Student: A lone tryptophan sits in a loop of our target, an RloB domain-containing protein from Vibrio, with an aspartate on either side.

The target sequence is: MARKKQQKPTRHQRLQRTIVGEGPTEKAFLSHLRQFFNHEKIKITIKTAHGKGPNNIIGDAIGTYNATAKNMQVAALLDLDLDWDKSQVKDCDKCGIKLVGINPCIEALMIEILGLKLPHPATNESCKSLMQPKLSGSSTDKRSYEKLFTEEVINKALETSEKLREVKSLFQP

The starting minibinder, 73 residues long, is: NPHGLETLRSMARILRSFELYLGRLARQLADLEGSGGDPAVAEISRREYARIEKSYLQLLQKYEEEAREAAAQ

Folding the sequences together gives this model.
């Protein structure tokens, strides 16, 4: 029996990036998108932040950067919030941490990808209420996104959604 | 100062996200008011707009401060 090929690095190490999301829903959806956005030159790891809101997510991303080995990049996907701290944005820029904002929440992006009309008003609660019944399972399970968010749907949405193109950039070198 | 320029770019990207969301909320409000929509739904939308606009204006002020600091170098 042939052992699967060893995955040891060659002379070129792949870039590595950790993407920090707010919670399990973001992690699950980003994990689903990873199969379509992956790139052979970069390995993507997705984690959740230890707190809510942009200040806590940014703090977790900075802490992840400081705690990891050389050559680890960090990025964050965050809901925008009332309590932005200029010093944390400056710290992210010093560390090369890429920030992408989602308003009001990742479910609004899901609705946009599907070409559906946003609710009136488009709030965290209304977007979640619209999306949850359409999923084939828990929002925290990446398999729940397979039926609706196919490669064809994602590729079509990339043509019209600036926000999805920003999210895709989190997976690219 | 290269860090100052990168901070301005990062703030500009975040400000753009706020502007897109506020624009969407404003269009939804105009649709509701033009169609004689439910006043209770319109009030929820106005409160959300005001909440997000407050965060936007705070970050915009910090952006302008950063721009002045960079120019004073």
């Amino acid at each position: 029996m042939a052992r699967k090929k060893q995955q040891k690095p060659t002379r070129h190490q792949r870039l590595q990036r950790t993407i920090v999301g707010e919670g399990p829903t973001e992690k699950a959806f980003l994990s689903h998108l990873r199969q379509f956005f992956n790139h052979e030159k970069i390995k993507i790891t997705i984690k959740t932040a230890h707190g809510k809101g942009p200040n806590n997510i940014i703090g977790d991303a900075i802490g992840t950067y400081n705690a990891t080995a050389k050559n680890m990049q960090v990025a964050a996907l965050l809901d925008l919030d009332l309590d932005w701290d200029k010093s944390q944005v400056k710290d992210c820029d010093k560390c090369g941490i890429k920030l992408v904002g989602i308003n009001p929440c990742i479910e609004a992006l899901m609705i946009e990808i599907l070409g559906l009309k946003l609710p009136h008003p488009a709030t965290n609660e209304s977007c979640k209420s619209l999306m949850q019944p359409k999923l084939s399972g828990s929002s925290t399970d990446k398999r729940s996104y397979e039926k609706l968010f196919t490669e064809e749907v994602i590729n079509k949405a990339l043509e019209t959604s600036e926000k999805l193109r920003e999210v895709k950039s989190l997976f690219q070198p | 100062n290269p860090h100052g320029l990168e901070t301005l770019r990062s703030m500009a990207r975040i400000l753009r996200s706020f502007e897109l969301y506020l624009g969407r909320l404003a269009r939804q409000l105009a649709d509701l008011e033009g169609s004689g929509g439910d006043p209770a739904v319109a009030e929820i939308s106005r409160r959300e707009y005001a909440r997000i606009e407050k965060s936007y204006l705070q970050l915009l002020q910090k952006y302008e401060e950063e721009a002045r600091e960079a120019a004073a170098q």

How are its mutants judged?

Tutor: Each is compared with the parent sequence, meaning the best design so far. All structures and binding outcomes here are computed, not measured. The starting binder has no reliable placement on the target.

Student: What does Y to L at position 21, in the binder's first helix, do?

Tutor: It is predicted to bind worse. Leucine gives up the aromatic ring and hydroxyl, but neither design is placed reliably, so contacts cannot explain the loss.

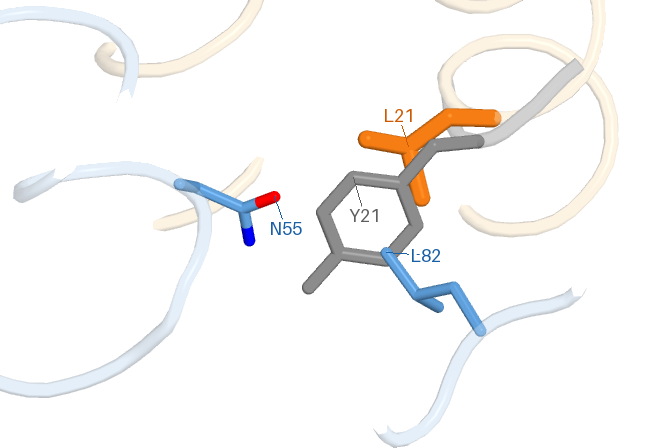
Y to L at position 21 near target N55 and L82, with the old binder overlaid on the new pose, the old side chain gray, the new one orange and target residues blue. These views use one predicted model apiece and draw its polar contacts as dashes; the discussion ignores those that don't recur across predictions.

Student: And D to Y at position 31, further along that helix?

Tutor: The modelled interface deteriorates. An aromatic ring replaces a negative charge, but the binder's placement stays uncertain, and so does the cause.

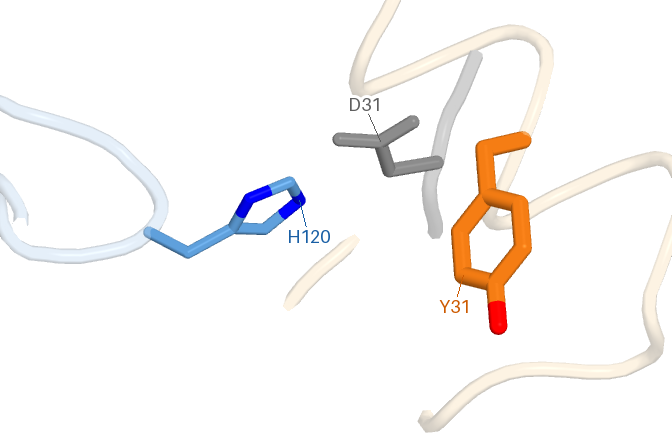
D to Y at position 31, with target H120.

Student: What about F to R at position 18, in the same helix?

Tutor: That is a predicted loss. A flexible, charged side chain replaces a hydrophobic ring, with no trustworthy contacts to interpret.

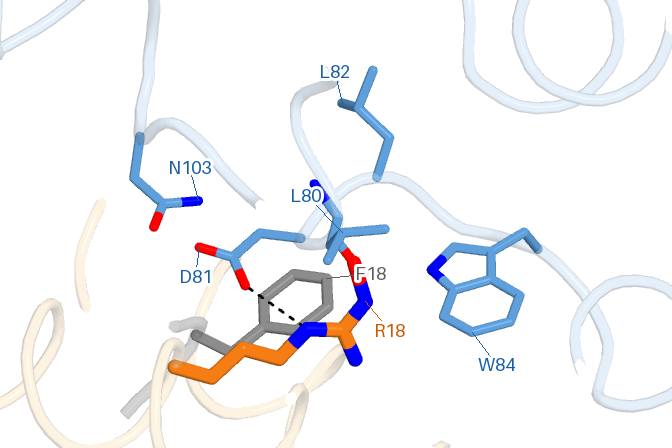
F to R at position 18, with target L80, D81 and W84.

Student: How does Q to R at position 28 fare?

Tutor: It is predicted to destabilize the complex. Adding positive charge here on the first helix leaves the pose unresolved, so the reason is unclear. The start remains the parent sequence.

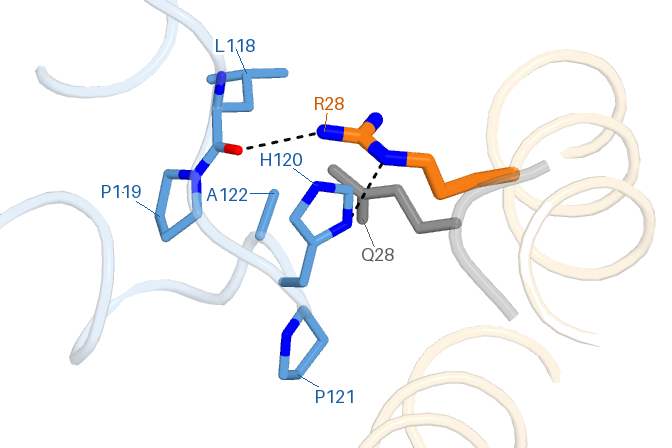
Q to R at position 28, with target H120, P121 and A122.

Student: And F to Y at position 18?

Tutor: The modelled interface improves greatly, and this mutant becomes the parent sequence. The binder now has a defined pose, in which its Y18 rests against target L80 and hydrogen bonds to that residue's backbone and to the target's tryptophan, W84. Tyrosine adds only a hydroxyl, so the likely advantage is a rigid ring holding a hydrogen-bonding group in place. Neither phenylalanine nor arginine offers that combination.

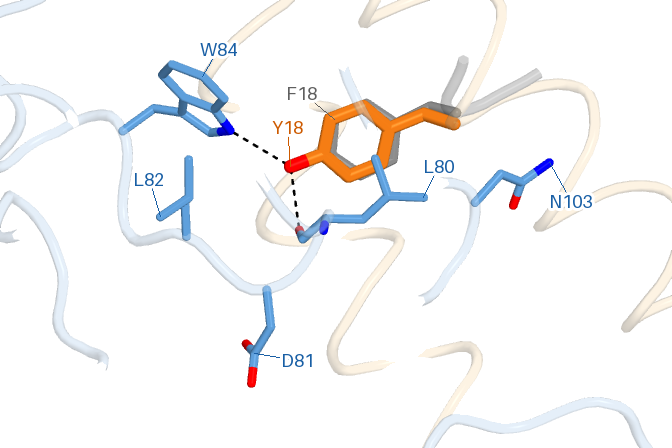
F to Y at position 18, with target L80, L82 and W84.

Student: In the second helix, what comes of L to M at position 59?

Tutor: A large predicted loss. Leucine lies against target W84, whereas with methionine the binder has no dependable pose. Perhaps the more flexible, unbranched chain supports the tryptophan poorly.

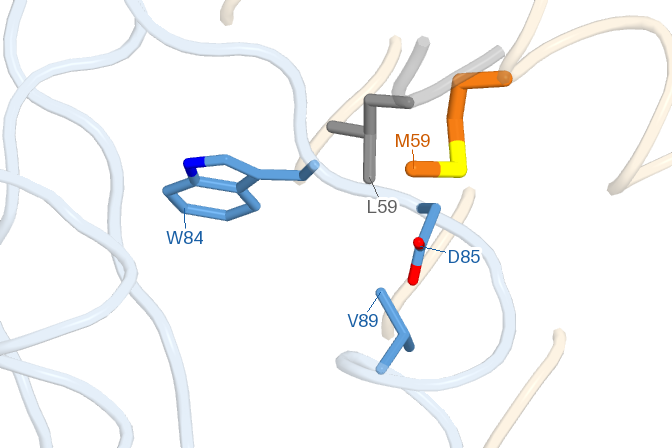
L to M at position 59, with target W84, D85 and V89.

Student: What about T to I at position 7, early in the first helix?

Tutor: Predicted binding is about the same, so threonine stays. It touches and hydrogen bonds to target D93. Isoleucine loses the bond but contacts both D93 and target V89, which may compensate.

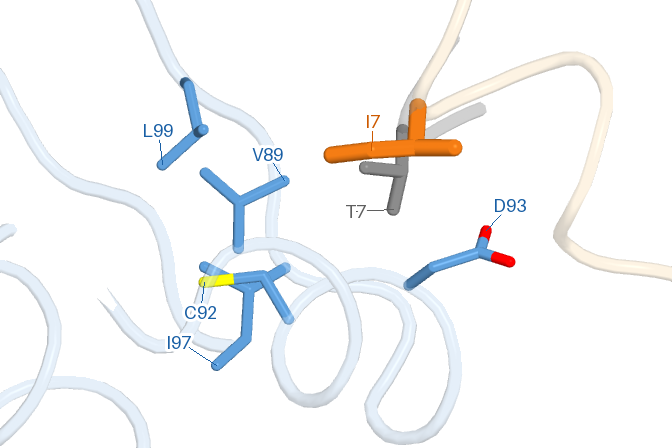
T to I at position 7, with target V89 and D93.

Student: And R to Q at position 24, also in that helix?

Tutor: The modelled interface holds steady, and arginine is kept. It leans on target L118, while glutamine only grazes L118 and A122. Elsewhere, binder K62 gains contact with target V89 and binder I52 loses target L80, possibly an even trade.

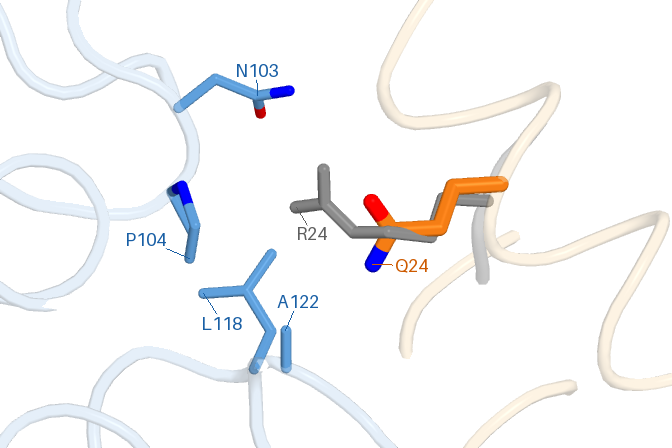
R to Q at position 24, with target L118 and A122.

Student: Next door, what does L to F at position 25 do?

Tutor: There is no clear predicted gain or loss, so leucine stays. It just brushes target P121, whereas the larger ring settles against P121 and T123. Binder V41 loses its own contact with that proline, which may cancel the benefit.

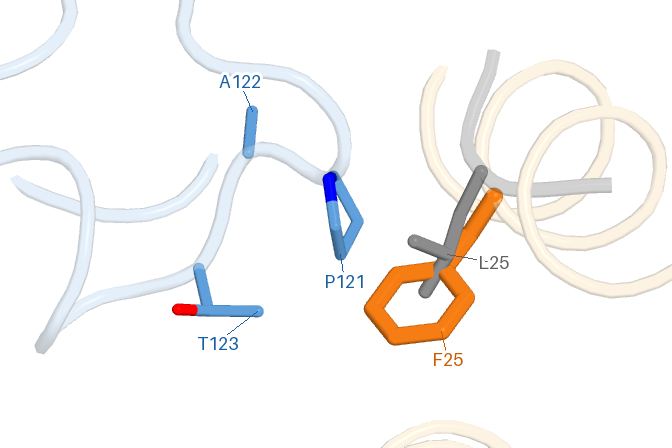
L to F at position 25, with target P121 and T123.

Student: How about I to V at position 52, in the second helix?

Tutor: It is predicted to bind about as well, and is not carried forward. Isoleucine contacts target L80 and D81. The shorter valine scarcely reaches L80, and binder Y21 loses its L80 contact too, suggesting that this packing has some slack.

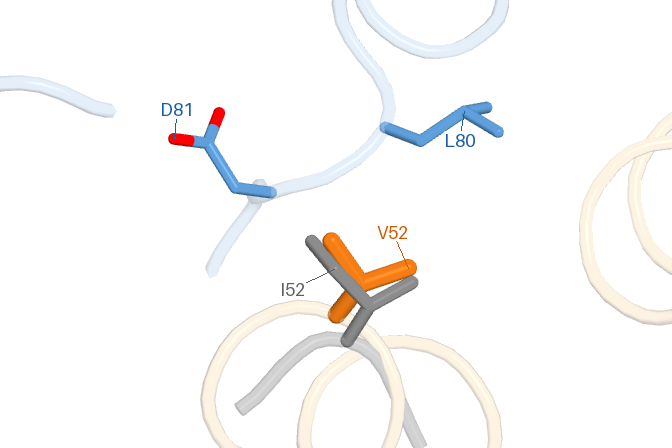
I to V at position 52, with target L80 and D81.

Student: What happens with L to Y at position 59?

Tutor: The modelled interface deteriorates. Tyrosine still meets target W84, but binder M11 and Y21 lose packing against target V89 and L80 respectively, and binder R13 loses its salt bridge to target E166. Binder R51 gains a hydrogen bond to the backbone of target D81, while binder E48 comes unfavorably close to that aspartate's charge. Taken with methionine, this suggests that leucine's particular shape matters.

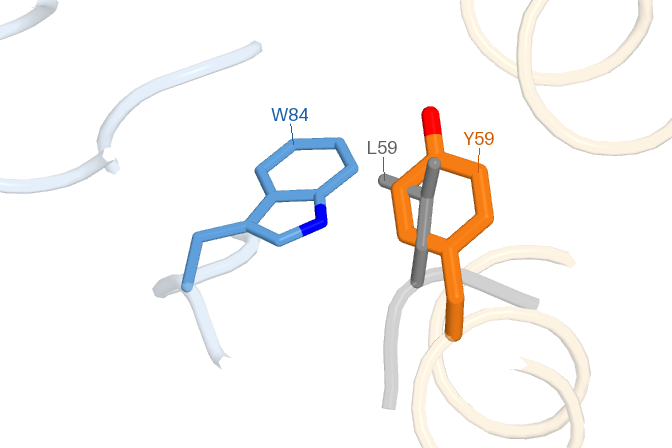
L to Y at position 59, with target W84.

Student: Back in the first helix, what of M to I at position 11?

Tutor: The prediction is essentially unchanged, and methionine stays. It sits against target V89, which isoleucine hardly reaches. Binder I14 and K62 also lose contact with target W84, and the bridge from binder R13 to target E166 goes. The contacts don't explain why this costs so little.

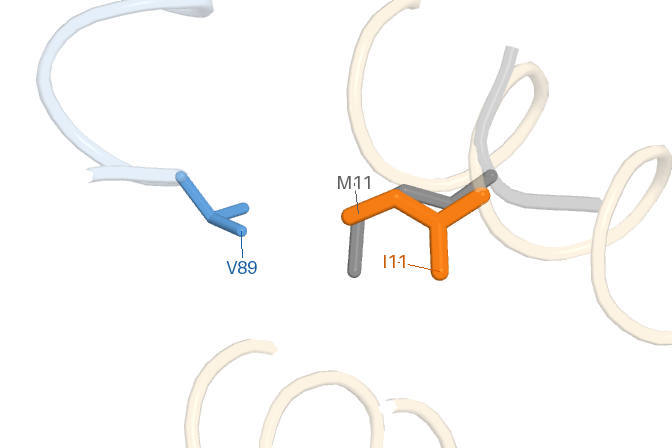
M to I at position 11, with target V89.

Student: And Y to S at position 21?

Tutor: Predicted binding stays level, so the parent sequence stands. Tyrosine contacts target L80, N103 and P104 and hydrogen bonds to the A122 backbone, while serine keeps only N103. Some other contacts vanish too, but binder S17 gains a hydrogen bond to target E166 and binder Y18 gains packing against target W84. These adjustments may offset the missing ring.

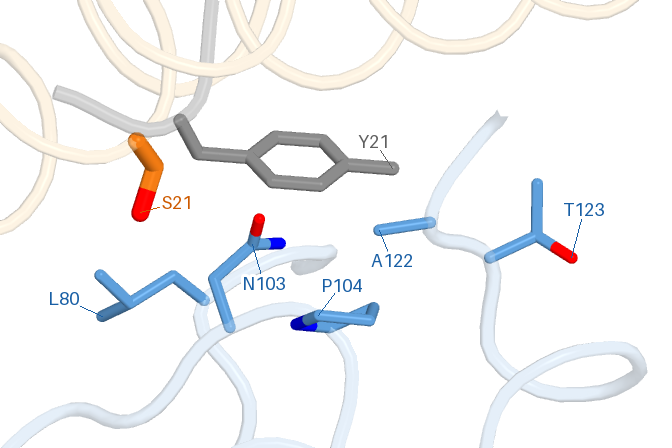
Y to S at position 21, with target L80, N103, P104 and A122.

Student: What about I to S at position 14, in the same helix?

Tutor: It is predicted to bind far worse. Isoleucine nestles against target W84 and L99, and with serine the binder can no longer be placed reliably. A small polar group probably cannot cover this hydrophobic patch.

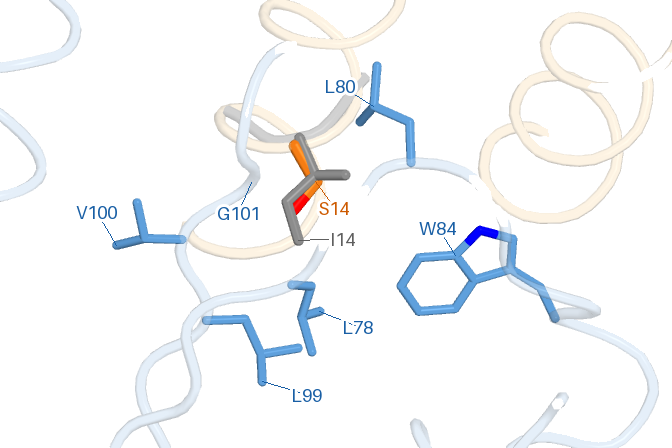
I to S at position 14, with the mutant overlaid on the earlier design's pose near target L80, W84 and L99.

Student: What does K to I at position 62, in the second helix, do?

Tutor: It is predicted to stabilize the complex greatly, and the substitution joins Y18 in the parent sequence. Lysine contacts target W84 and D85; isoleucine keeps both and adds K86 and V89. Binder E65 and E69 gain salt bridges to target K86, although binder Q58 loses its hold on target D85. Both branched hydrophobic packing and the removal of a positive charge near K86 plausibly help.

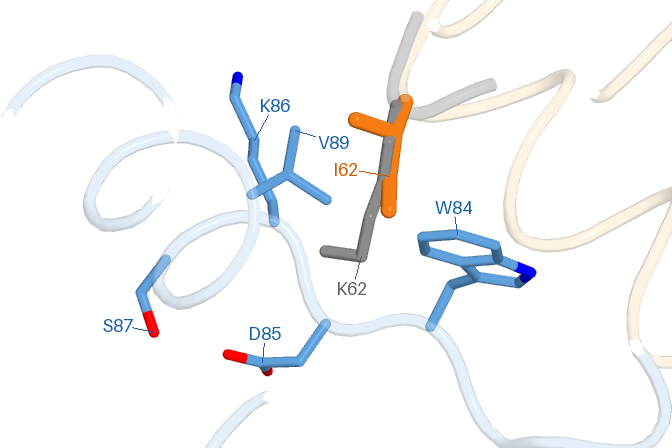
K to I at position 62, with target W84, D85, K86 and V89.

Student: And H to V at position 3, in the binder's opening loop?

Tutor: That is a predicted gain, and it is carried forward. Histidine only skims target D93, whereas valine fits against K90 and D93. Binder N1 gains a backbone hydrogen bond to target K90, binder S10 bonds to the backbone of target L99, and binder I14 picks up contact with L99. Binder E69 loses a salt bridge to target K90. The compact valine may let this end of the binder lie closer.

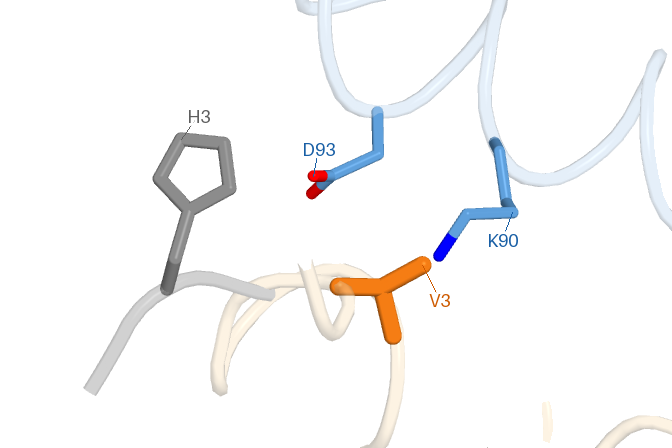
H to V at position 3, with the old binder overlaid on the new pose near target K90 and D93.

Student: Which design comes out best overall?

Tutor: The one combining F to Y at position 18, K to I at position 62 and H to V at position 3. It has a confidently modelled interface and is predicted to bind far better than the start.

Its sequence is: NPVGLETLRSMARILRSYELYLGRLARQLADLEGSGGDPAVAEISRREYARIEKSYLQLLQIYEEEAREAAAQ

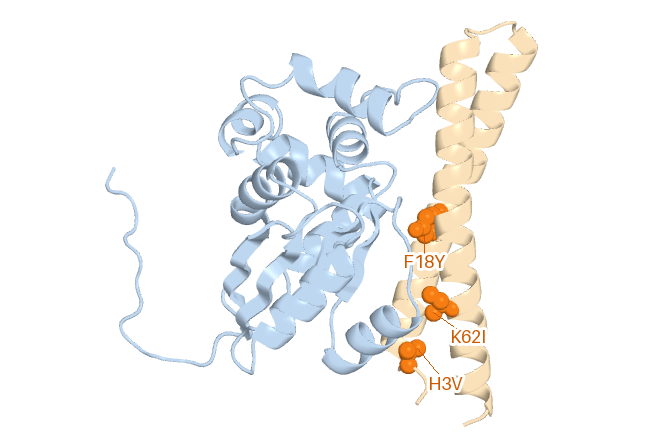
The whole final complex, with the target pale blue, the binder pale orange and side chains that differ from the start as orange spheres.

Student: So what does this target want from a binder?

Tutor: The predictions favor surrounding target W84 with well-fitted side chains: tyrosine at binder position 18 for packing and hydrogen bonds, and branched hydrophobic residues at 14, 59 and 62. They also favor compact valine at position 3, against target K90 and D93. Binder E65, E66 and E69 pair with target K86, though no mutant tests them separately.

Binder positions 7, 11, 24, 25 and 52 tolerate the substitutions tried, without predicted benefit. Position 21 is less clear, accepting serine once Y18 is present but faring worse with leucine in the starting design. Arginine at 18 or 28 and tyrosine at 31 are also disfavored in that starting background. Above all, the predictions argue against serine at 14, and against exchanging leucine at 59 for methionine or, less severely, tyrosine.